# Remodelling an antibody interface with a YdcH family protein

The starting design is an antibody Fv modelled against a YdcH family protein from Brevundimonas sp., possibly a single domain of it.

Target sequence: NHRNVIPHGRHPGAQSTGPLDKEAQAMTIEARIRELGNRHRNLDTAIQKETTHPATDPLYLKSLKLRKLRLKEQIAGLERQSG

Starting design: VH: EVQLVESGGGLVQPGGSLRLSCAASGFLIRRSPIHWVRQAPGKGLEWVAAIDPVDGSIYYADSVKGRFTISADTSKNTAYLQMNSLRAEDTAVYYCSRASPYEYLDVWGQGTLVTVSS VL: DIQMTQSPSSLSASVGDRVTITCRASQDISNFLAWYQQKPGKAPKLLIYSAAILESGVPSRFSGSRSGTDFTLTISSLQPEDFATYYCQQDYDYPYTFGQGTKVEIK

Folding the sequences together gives this model.
């Protein structure tokens, strides 16, 4: 559940309470972009680990690189919508 | 050869609990995201939850948040969906599926039926 | 949440007909859309991903296209095995919502 948790003091899916919904949604989108960025960095770590592994699995490495690319595309899309 | 097999479905009363299993063969679940998708009788598909064992990410549909828990046991190559506080509207065939690196669902199990009824 | 509005909900067609099914996303989702086929009593099967890329083993009579937030699945010449229900799904942002489905029936 931590993956959906909005940083400090907020829960995933925090309820809208009237006139502040746009500000709450903007904070949610910003928190989402940060979460995806953390996942992108975690994939970098996984790629480095697999690259240095004595028995590197090239199909797995390819899948990690594709997932990293997908996250970058997703982040870019969300950034465009927040701007 | 790549296969997912769901199990653990059955009849349960409202407010009850059930744990579904999704056993994988031909690939390692520690390397691929697993999703649960459900389909109520005569209705369309509804995405339920996802887990990514590589980085530990977990996501839920709003309709199940707080009641369902997705998890994975990589030593058994099996993902799970723990369903608590079940309601009549949770009645459905539950599918597990493997997500490609681009998040589309390329491998599906045959599903397990959960019926929530008094 | 991103809503996917699929149309029509059902259609009747003859073998050999050209069939077109559309999905509209409630916001920009880039090309993050997949199409699935489901036959009665069976699990869904992936047909197309990234809006237009055919999954391996899927016949070339299936194609997908995108115009803005409108996505189209086309079957150029309907075959008997194509009578099924078709679903679109966006995979742009959680929750990864499906369209309501289109049932393609024999006329």
């Amino acid at each position: 559940n931590h993956r959906n948790v909005i940083p400090h003091g907020r829960h995933p899916g925090a309820q809208s309470t009237g006139p502040l919904d746009k500000e709450a949604q903007a904070m949610t989108i910003e928190a989402r972009i940060r979460e995806l960025g953390n996942r992108h960095r975690n994939l970098d770590t996984a790629i480095q680990k697999e690259t240095t592994h004595p028995a590197t699995d090239p199909l797995y490495l390819k899948s990690l690189k594709l997932r990293k690319l997908r996250l970058k595309e997703q982040i870019a899309g969300l950034e465009r919508q927040s701007g | 050869e790549v296969q997912l097999v769901e199990s653990g479905g059955g009849l349960v009363q409202p407010g009850g609990s059930l744990r579904l299993s999704c056993a994988a063969s031909g690939f390692l679940i520690r390397r691929s995201p697993i999703h649960w998708v459900r389909q109520a009788p005569g209705k369309g598909l509804e995405w339920v939850a996802a887990i990514d064992p590589v980085d530990g990410s977990i996501y839920y549909a709003d309709s199940v948040k707080g009641r369902f828990t997705i998890s994975a046991d990589t030593s058994k190559n099996t993902a799970y969906l723990q369903m608590n506080s079940l309601r009549a509207e949770d009645t459905a065939v539950y599918y597990c599926s493997r997500a490609s690196p681009y998040e589309y669902l390329d491998v599906w199990g045959q599903g397990t039926l959960v019926t929530v009824s008094s | 949440d991103i809503q996917m509005t699929q149309s029509p909900s059902s259609l009747s067609a003859s073998v050999g007909d050209r069939v077109t099914i559309t999905c509209r996303a409630s916001q920009d989702i880039s090309n993050f859309l997949a199409w699935y086929q489901q036959k009665p009593g069976k699990a869904p099967k992936l047909l197309i991903y990234s809006a237009a890329i055919l999954e391996s083993g899927v016949p070339s009579r299936f194609s997908g296209s995108r115009s803005g937030t409108d996505f189209t699945l086309t079957i150029s010449s309907l075959q008997p095995e194509d009578f099924a229900t078709y679903y679109c799904q966006q995979d742009y942002d959680y929750p990864y919502t499906f369209g309501q489905g289109t049932k393609v029936e024999i006329k």

Numbering is sequential along each chain, rather than by an antibody scheme. All structures and reported effects on binding come from computation, not experiment.

The Fv sits on a largely helical, arginine-rich surface. Heavy-chain Arg31 pairs with target Asp57 and rests on target Tyr60, while heavy-chain Asp52 forms salt bridges with target Arg39 and Arg67. Heavy-chain Pro101 and Tyr102 cover the target between Ser63 and Arg70. The light chain contacts the stretch from target Arg70 to Gln81, and light-chain Asp93 pairs with target Arg32. Each variant is built on and compared with the reference, the best design so far.

## Variant 1

With heavy-chain P101Y and Y102R and light-chain F32Y, predicted affinity is lower. Heavy-chain Tyr101 touches the same residues as the proline, but Arg102 gives up the aromatic packing on target Leu66 and Arg70. Light-chain Tyr32 gains a hydrogen bond to target Glu73 while leaving Gln74. The pose shifts and heavy-chain Asp52 loses its salt bridge with target Arg39, so the cost may be spread across the interface.

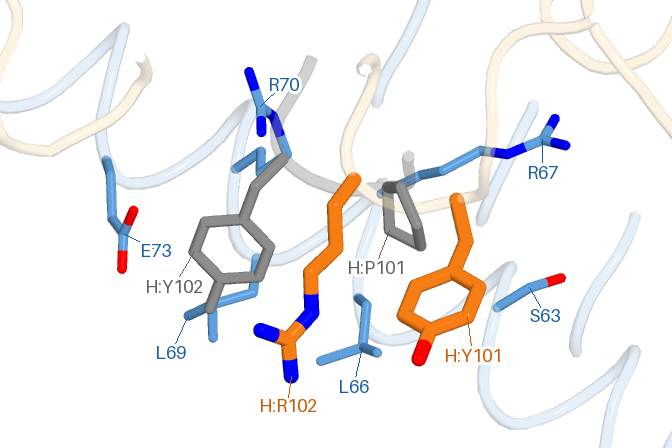
Heavy-chain P101Y and Y102R near target Leu66, Arg67 and Arg70, with old side chains gray, new ones orange and target residues blue. In every panel, a dashed line is a polar contact in that particular model; a bond that most other predictions lack is treated as absent in the text.

## Variant 2

Heavy-chain I58M with light-chain Y92N outperforms the reference in silico. Heavy-chain position 58 has no steady contact either way. Light-chain Asn92 abandons target Gly77 and Leu78, keeps its backbone hydrogen bond to Gln74 and adds one to Arg32. The smaller side chain may let the Fv settle differently: heavy-chain Val54 now reaches target Leu43, although both salt bridges to target Arg39 disappear. This becomes the reference.

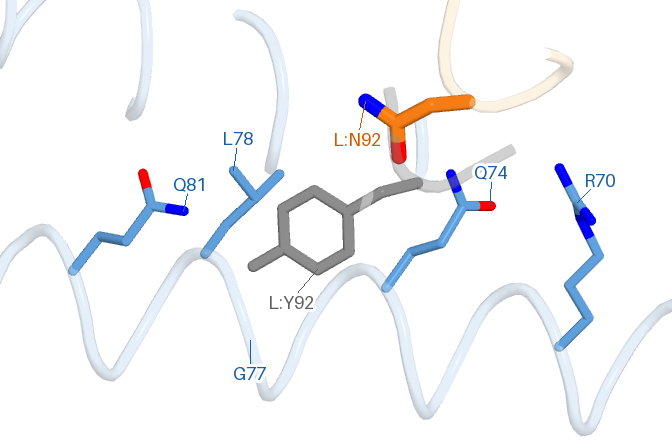
Light-chain Y92N beside target Gln74, Gly77 and Leu78.

## Variant 3

Heavy-chain R31F and light-chain D91E together weaken the modelled interaction. Heavy-chain Phe31 packs against target Asp57, Leu59 and Tyr60 but cannot pair with the aspartate's charge. Light-chain Glu91 keeps the backbone hydrogen bond to target Arg70 yet loses the salt bridge, perhaps because the longer side chain misplaces its carboxylate.

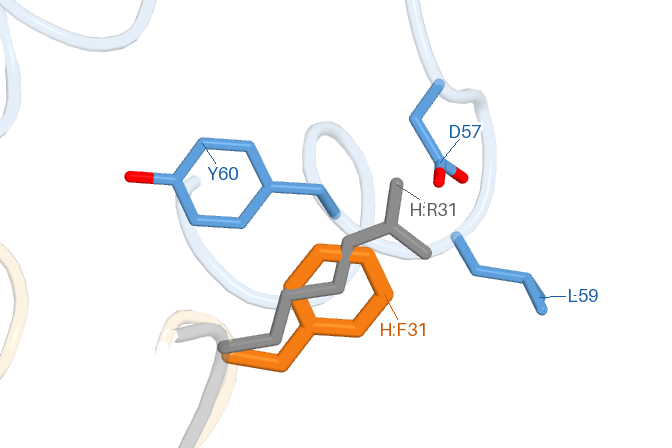
Heavy-chain R31F near target Asp57, Leu59 and Tyr60, with the old binder laid onto the new pose.

## Variant 4

Heavy-chain V54I with light-chain F32Y and Y96S is predicted to destabilize the complex. Heavy-chain Ile54 extends its packing from target Leu43 to Asn42 and Ala46, and light-chain Tyr32 preserves the phenylalanine's contacts. Light-chain Ser96 loses only a faint contact with target Arg70, while heavy-chain Glu103 gains a salt bridge with target Arg67. These contacts do not explain the decline.

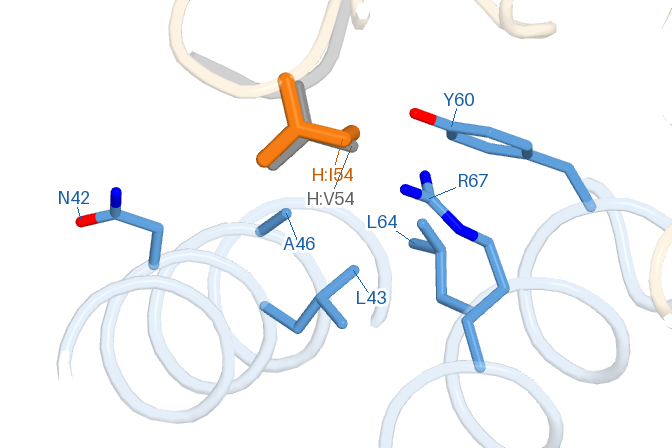
Heavy-chain V54I among target Asn42, Leu43 and Ala46.

## Variant 5

Combining heavy-chain Y59I with light-chain N92M lowers predicted affinity. Heavy-chain Ile59 still lies against target Arg39. Light-chain Met92 packs on target Gly77 and Leu78 but loses the backbone bond to Arg32, and in the shifted pose heavy-chain Val54 leaves target Leu43. Contacts gained in variant 2 are thus undone, which may account for the result.

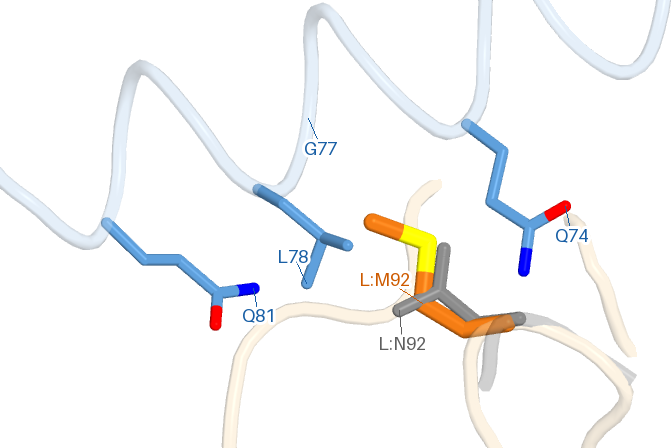
Light-chain N92M near target Gln74, Gly77 and Leu78, with the old binder laid onto the new pose.

## Variant 6

Light-chain S30G, D91E and N92Y make the modelled interaction much weaker. Position 30 stays out of steady contact. Glu91 again fails to form the salt bridge with target Arg70, and the restored Tyr92 turns to target Leu78 without bonding to Arg32. Heavy-chain Asp52 recovers its pairing with target Arg39, apparently too little compensation.

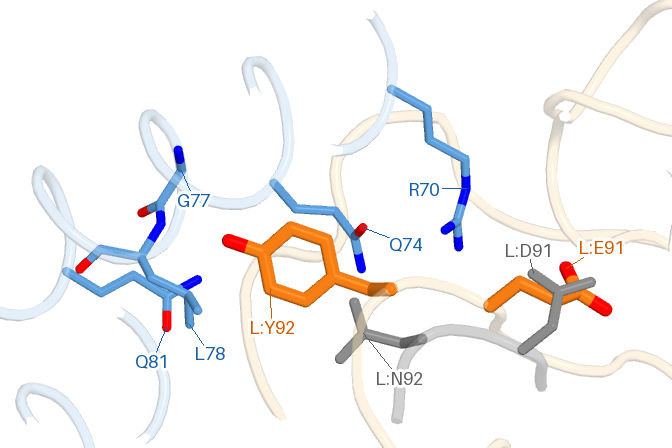
Light-chain N92Y and D91E near target Arg70, Gln74 and Leu78.

## Variant 7

The variant carrying heavy-chain R31Y and V54L and light-chain F32A underperforms in silico. Heavy-chain Tyr31 replaces the salt bridge to target Asp57 with a hydrogen bond, and Leu54 adds packing on target Asn42. Light-chain Ala32 only grazes target Arg70, where the ring had covered both Arg70 and Gln74. That lost surface is a plausible cost, as is heavy-chain Pro33 leaving target Arg67.

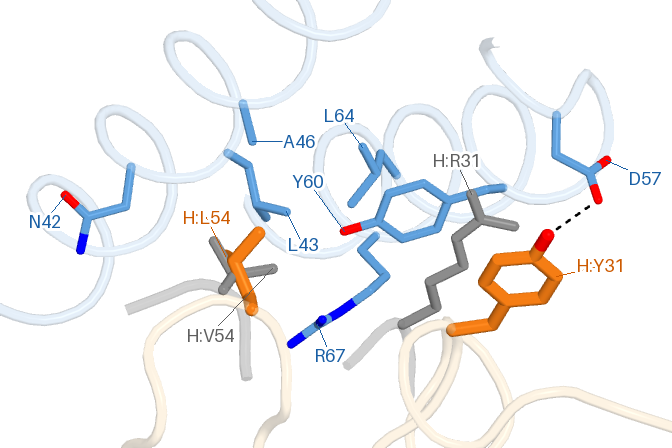
Heavy-chain V54L and R31Y near target Asn42, Leu43, Asp57 and Tyr60.

## Variant 8

Predicted affinity falls sharply with heavy-chain P33L and Y59D and light-chain D93T. The model cannot place this Fv reliably, so its new contacts are unknown. The replaced residues had engaged target Arg67, Arg39 and Arg32, respectively, and disturbing these arginine contacts together may be too much.

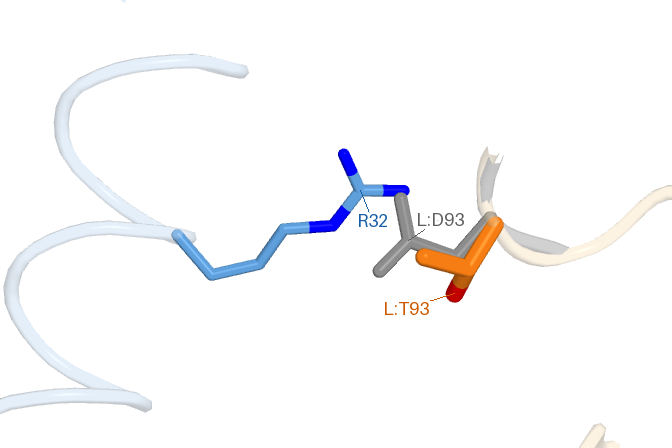
Light-chain D93T near target Arg32, with the variant laid onto the earlier design's pose.

## Variant 9

Heavy-chain P101T with light-chain Y94R is predicted to destabilize the complex greatly. Heavy-chain Thr101 only brushes target Ser63 and Leu66, on which the proline had packed. Light-chain Arg94 finds a salt bridge with target Glu35 but brings positive charge close to Arg32 and Arg39. Looser packing and repulsion probably both contribute.

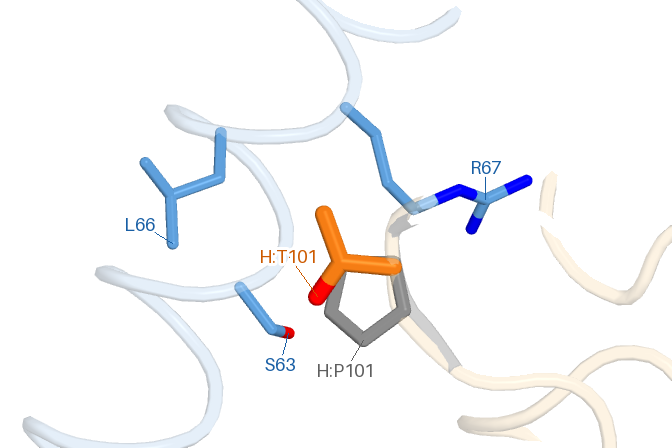
Heavy-chain P101T against target Ser63, Leu66 and Arg67.

## Variant 10

With heavy-chain R30W, D55I and Y102R, the modelled interaction gets stronger. Trp30 makes no steady contact. Ile55 trades a hydrogen bond with target Asn42 for packing on Arg39, whose long aliphatic stem can accommodate a nonpolar neighbour. Arg102 leaves target Leu66 but retains the backbone bond to Arg70. Nearby, heavy-chain Glu103 pairs with target Arg67, and heavy-chain Val54 moves from target Leu43 to Leu64. No single mutation can be credited, and all three pass into the new reference.

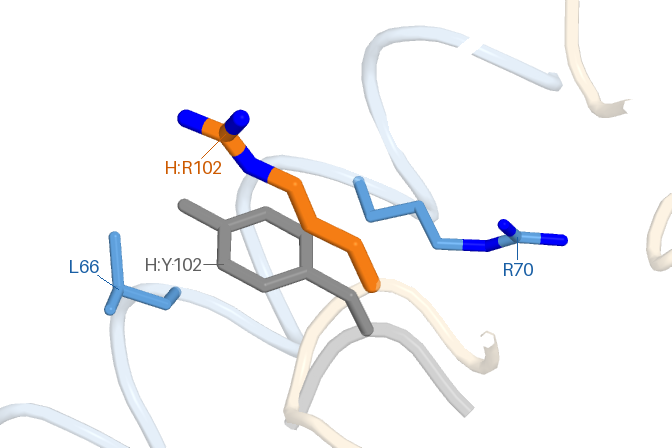
Heavy-chain Y102R beside target Leu66 and Arg70.

## Variant 11

Heavy-chain R31Y and P53L with light-chain F32Y leave predicted affinity essentially unchanged. Heavy-chain Tyr31 hydrogen-bonds to target Asp57 and still covers Tyr60, while heavy-chain Leu53 makes no steady contact. Light-chain Tyr32 packs as the phenylalanine did. The pose shifts and heavy-chain Glu103 loses its salt bridge with target Arg67, with no evident net cost. The reference is retained.

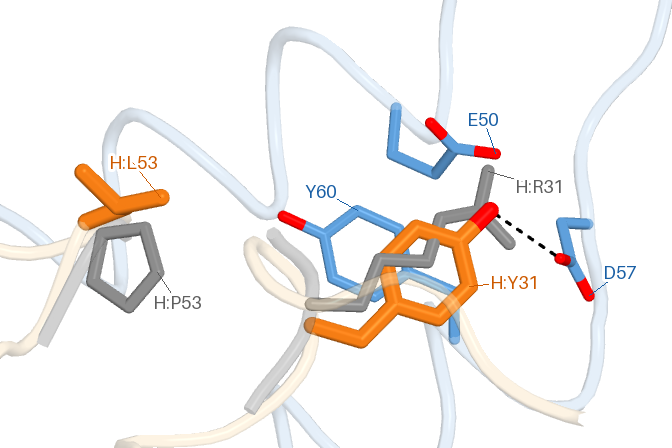
Heavy-chain R31Y and P53L with target Glu50, Asp57 and Tyr60.

## Variant 12

Heavy-chain R31Y and A99G with light-chain F32Y underperform badly in silico. No dependable pose emerges. Both tyrosines were tolerated in variant 11, which casts suspicion on A99G, although P53L is also absent here. Heavy-chain Ala99 has no steady target contact, but glycine could loosen the CDR-H3 loop that follows it.

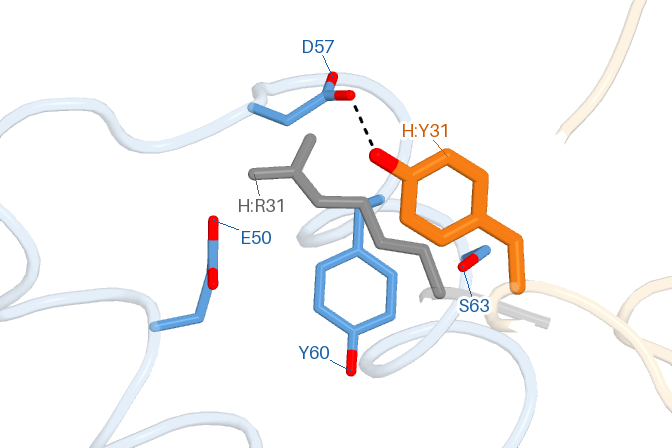
Heavy-chain R31Y near target Asp57, Tyr60 and Ser63.

## Variant 13

For heavy-chain R31L and D52F with light-chain N92K, predicted affinity is far lower. The binding mode is again uncertain. The heavy-chain mutations remove the charged partners of target Asp57 and Arg67, and light-chain Lys92 puts a positive charge at a position that had bonded to target Arg32. Any of these could contribute.

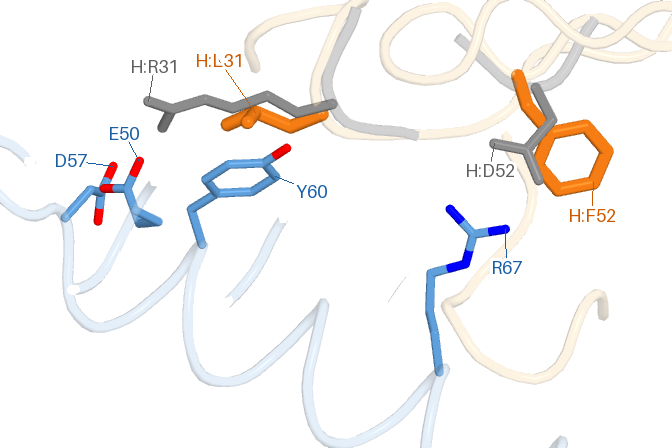
Heavy-chain R31L and D52F near target Asp57, Tyr60 and Arg67, with the variant laid onto the earlier design's pose.

## Variant 14

The modelled interaction weakens greatly with heavy-chain R31F and E103I. The Fv has no well-defined placement. In the reference, Arg31 pairs with target Asp57, and Glu103 pairs with target Arg67 while lying against Arg70. Nonpolar replacements can sustain neither salt bridge, a likely source of the loss.

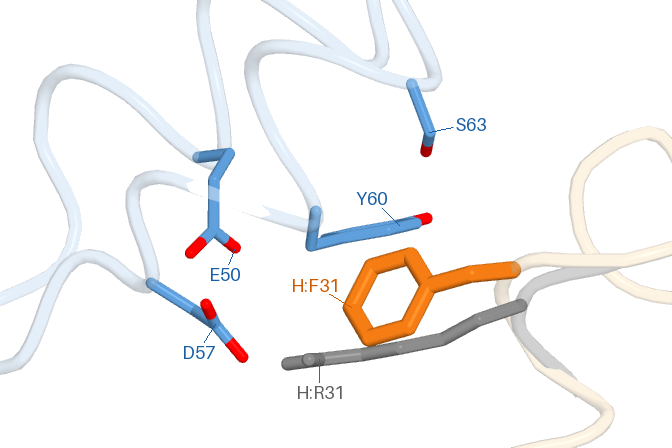
Heavy-chain R31F near target Asp57 and Tyr60, with the variant laid onto the earlier design's pose.

## Variant 15

Heavy-chain R31N and P101T with light-chain Q27H are predicted to destabilize the complex severely. Heavy-chain Asn31 keeps target Tyr60 but no longer engages Asp57, and light-chain His27 loses only marginal contacts. Heavy-chain Thr101 does pack here, yet neighbouring Glu103 loses its salt bridge, and light-chain Asn92 loses a hydrogen bond to target Gln74. Proline may help by holding the loop in shape.

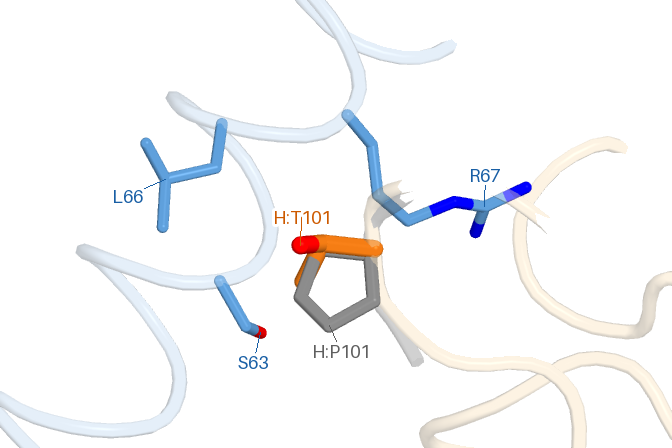
Heavy-chain P101T beside target Ser63, Leu66 and Arg67.

## Variant 16

Heavy-chain R31E and I55E with light-chain D93Y give a much lower predicted affinity. Heavy-chain Glu31 sets a negative charge beside target Asp57, and light-chain Tyr93 deserts target Arg32 for Leu78 as the pose shifts. Heavy-chain Glu55 gains a salt bridge with target Arg39, but this appears insufficient to offset those changes.

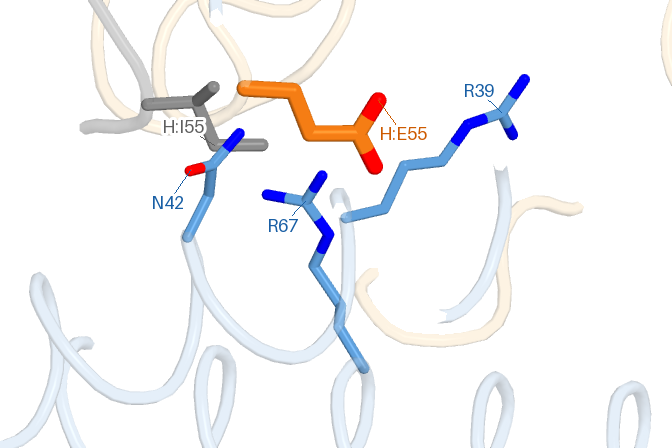
Heavy-chain I55E near target Arg39, Asn42 and Arg67.

## Variant 17

Heavy-chain P53L with light-chain F32Y and D93N is predicted to stabilize the complex. Heavy-chain Leu53 remains out of steady contact, and light-chain Tyr32 keeps the packing on target Arg70 and Gln74. Light-chain Asn93 stays on target Arg32, using a hydrogen bond in place of the salt bridge. Heavy-chain Ile55 gains a backbone bond to target Asn42, while heavy-chain Glu103 loses its pairing with target Arg67. Compared with variant 11, this design both keeps heavy-chain Arg31 and adds D93N, so either could explain the difference. It becomes the reference.

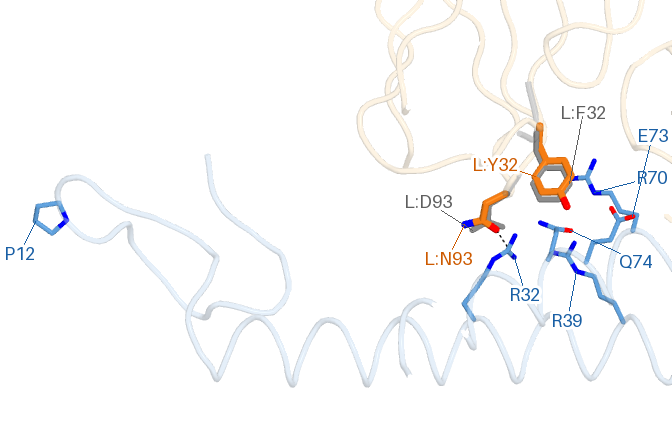
Light-chain F32Y and D93N near target Arg32, Arg70 and Gln74.

## The resulting design and what the target favors

Variant 17 is the best design overall, with a confidently modelled interface and a predicted affinity far above that of the start. It carries heavy-chain R30W, P53L, D55I, I58M and Y102R, and light-chain F32Y, Y92N and D93N.

Final design: VH: EVQLVESGGGLVQPGGSLRLSCAASGFLIWRSPIHWVRQAPGKGLEWVAAIDLVIGSMYYADSVKGRFTISADTSKNTAYLQMNSLRAEDTAVYYCSRASPREYLDVWGQGTLVTVSS VL: DIQMTQSPSSLSASVGDRVTITCRASQDISNYLAWYQQKPGKAPKLLIYSAAILESGVPSRFSGSRSGTDFTLTISSLQPEDFATYYCQQDNNYPYTFGQGTKVEIK

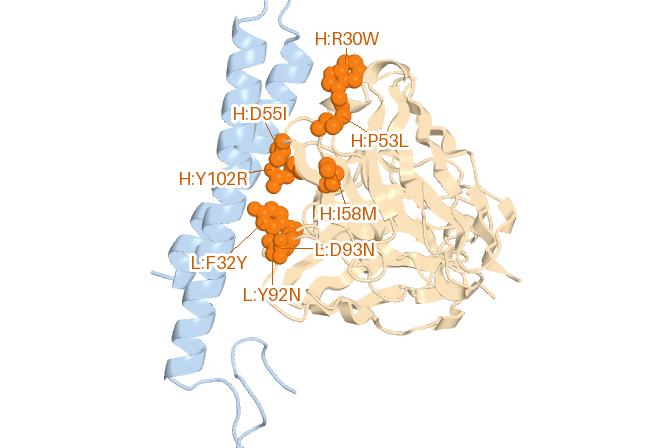
The whole final complex, with the target pale blue, the binder pale orange and side chains that differ from the start as orange spheres.

Because mutations were always combined, individual preferences remain inferences. On the heavy chain, the predictions favor Arg31 against target Asp57 and Tyr60, though tyrosine can be tolerated, and Asp52 paired with target Arg67. They also favor packing residues: Pro33 on target Arg67, Ile55 on target Arg39, Pro101 on target Ser63 and Leu66, and Glu103 on target Arg70. Heavy-chain Tyr59 hydrogen-bonds to target Arg39, and in the final model heavy-chain Arg102 pairs with target Glu73.

On the light chain, the predictions favor an aromatic ring at position 32 over target Arg70 and Gln74, the short carboxylate of Asp91 for target Arg70, and small polar residues at 92 and 93 to hold target Gln74 and Arg32. They argue against bulky side chains at these last two positions, like charges beside target Asp57, Arg32 or Arg39, glycine at heavy-chain 99 or threonine at 101, and removing several salt bridges at once.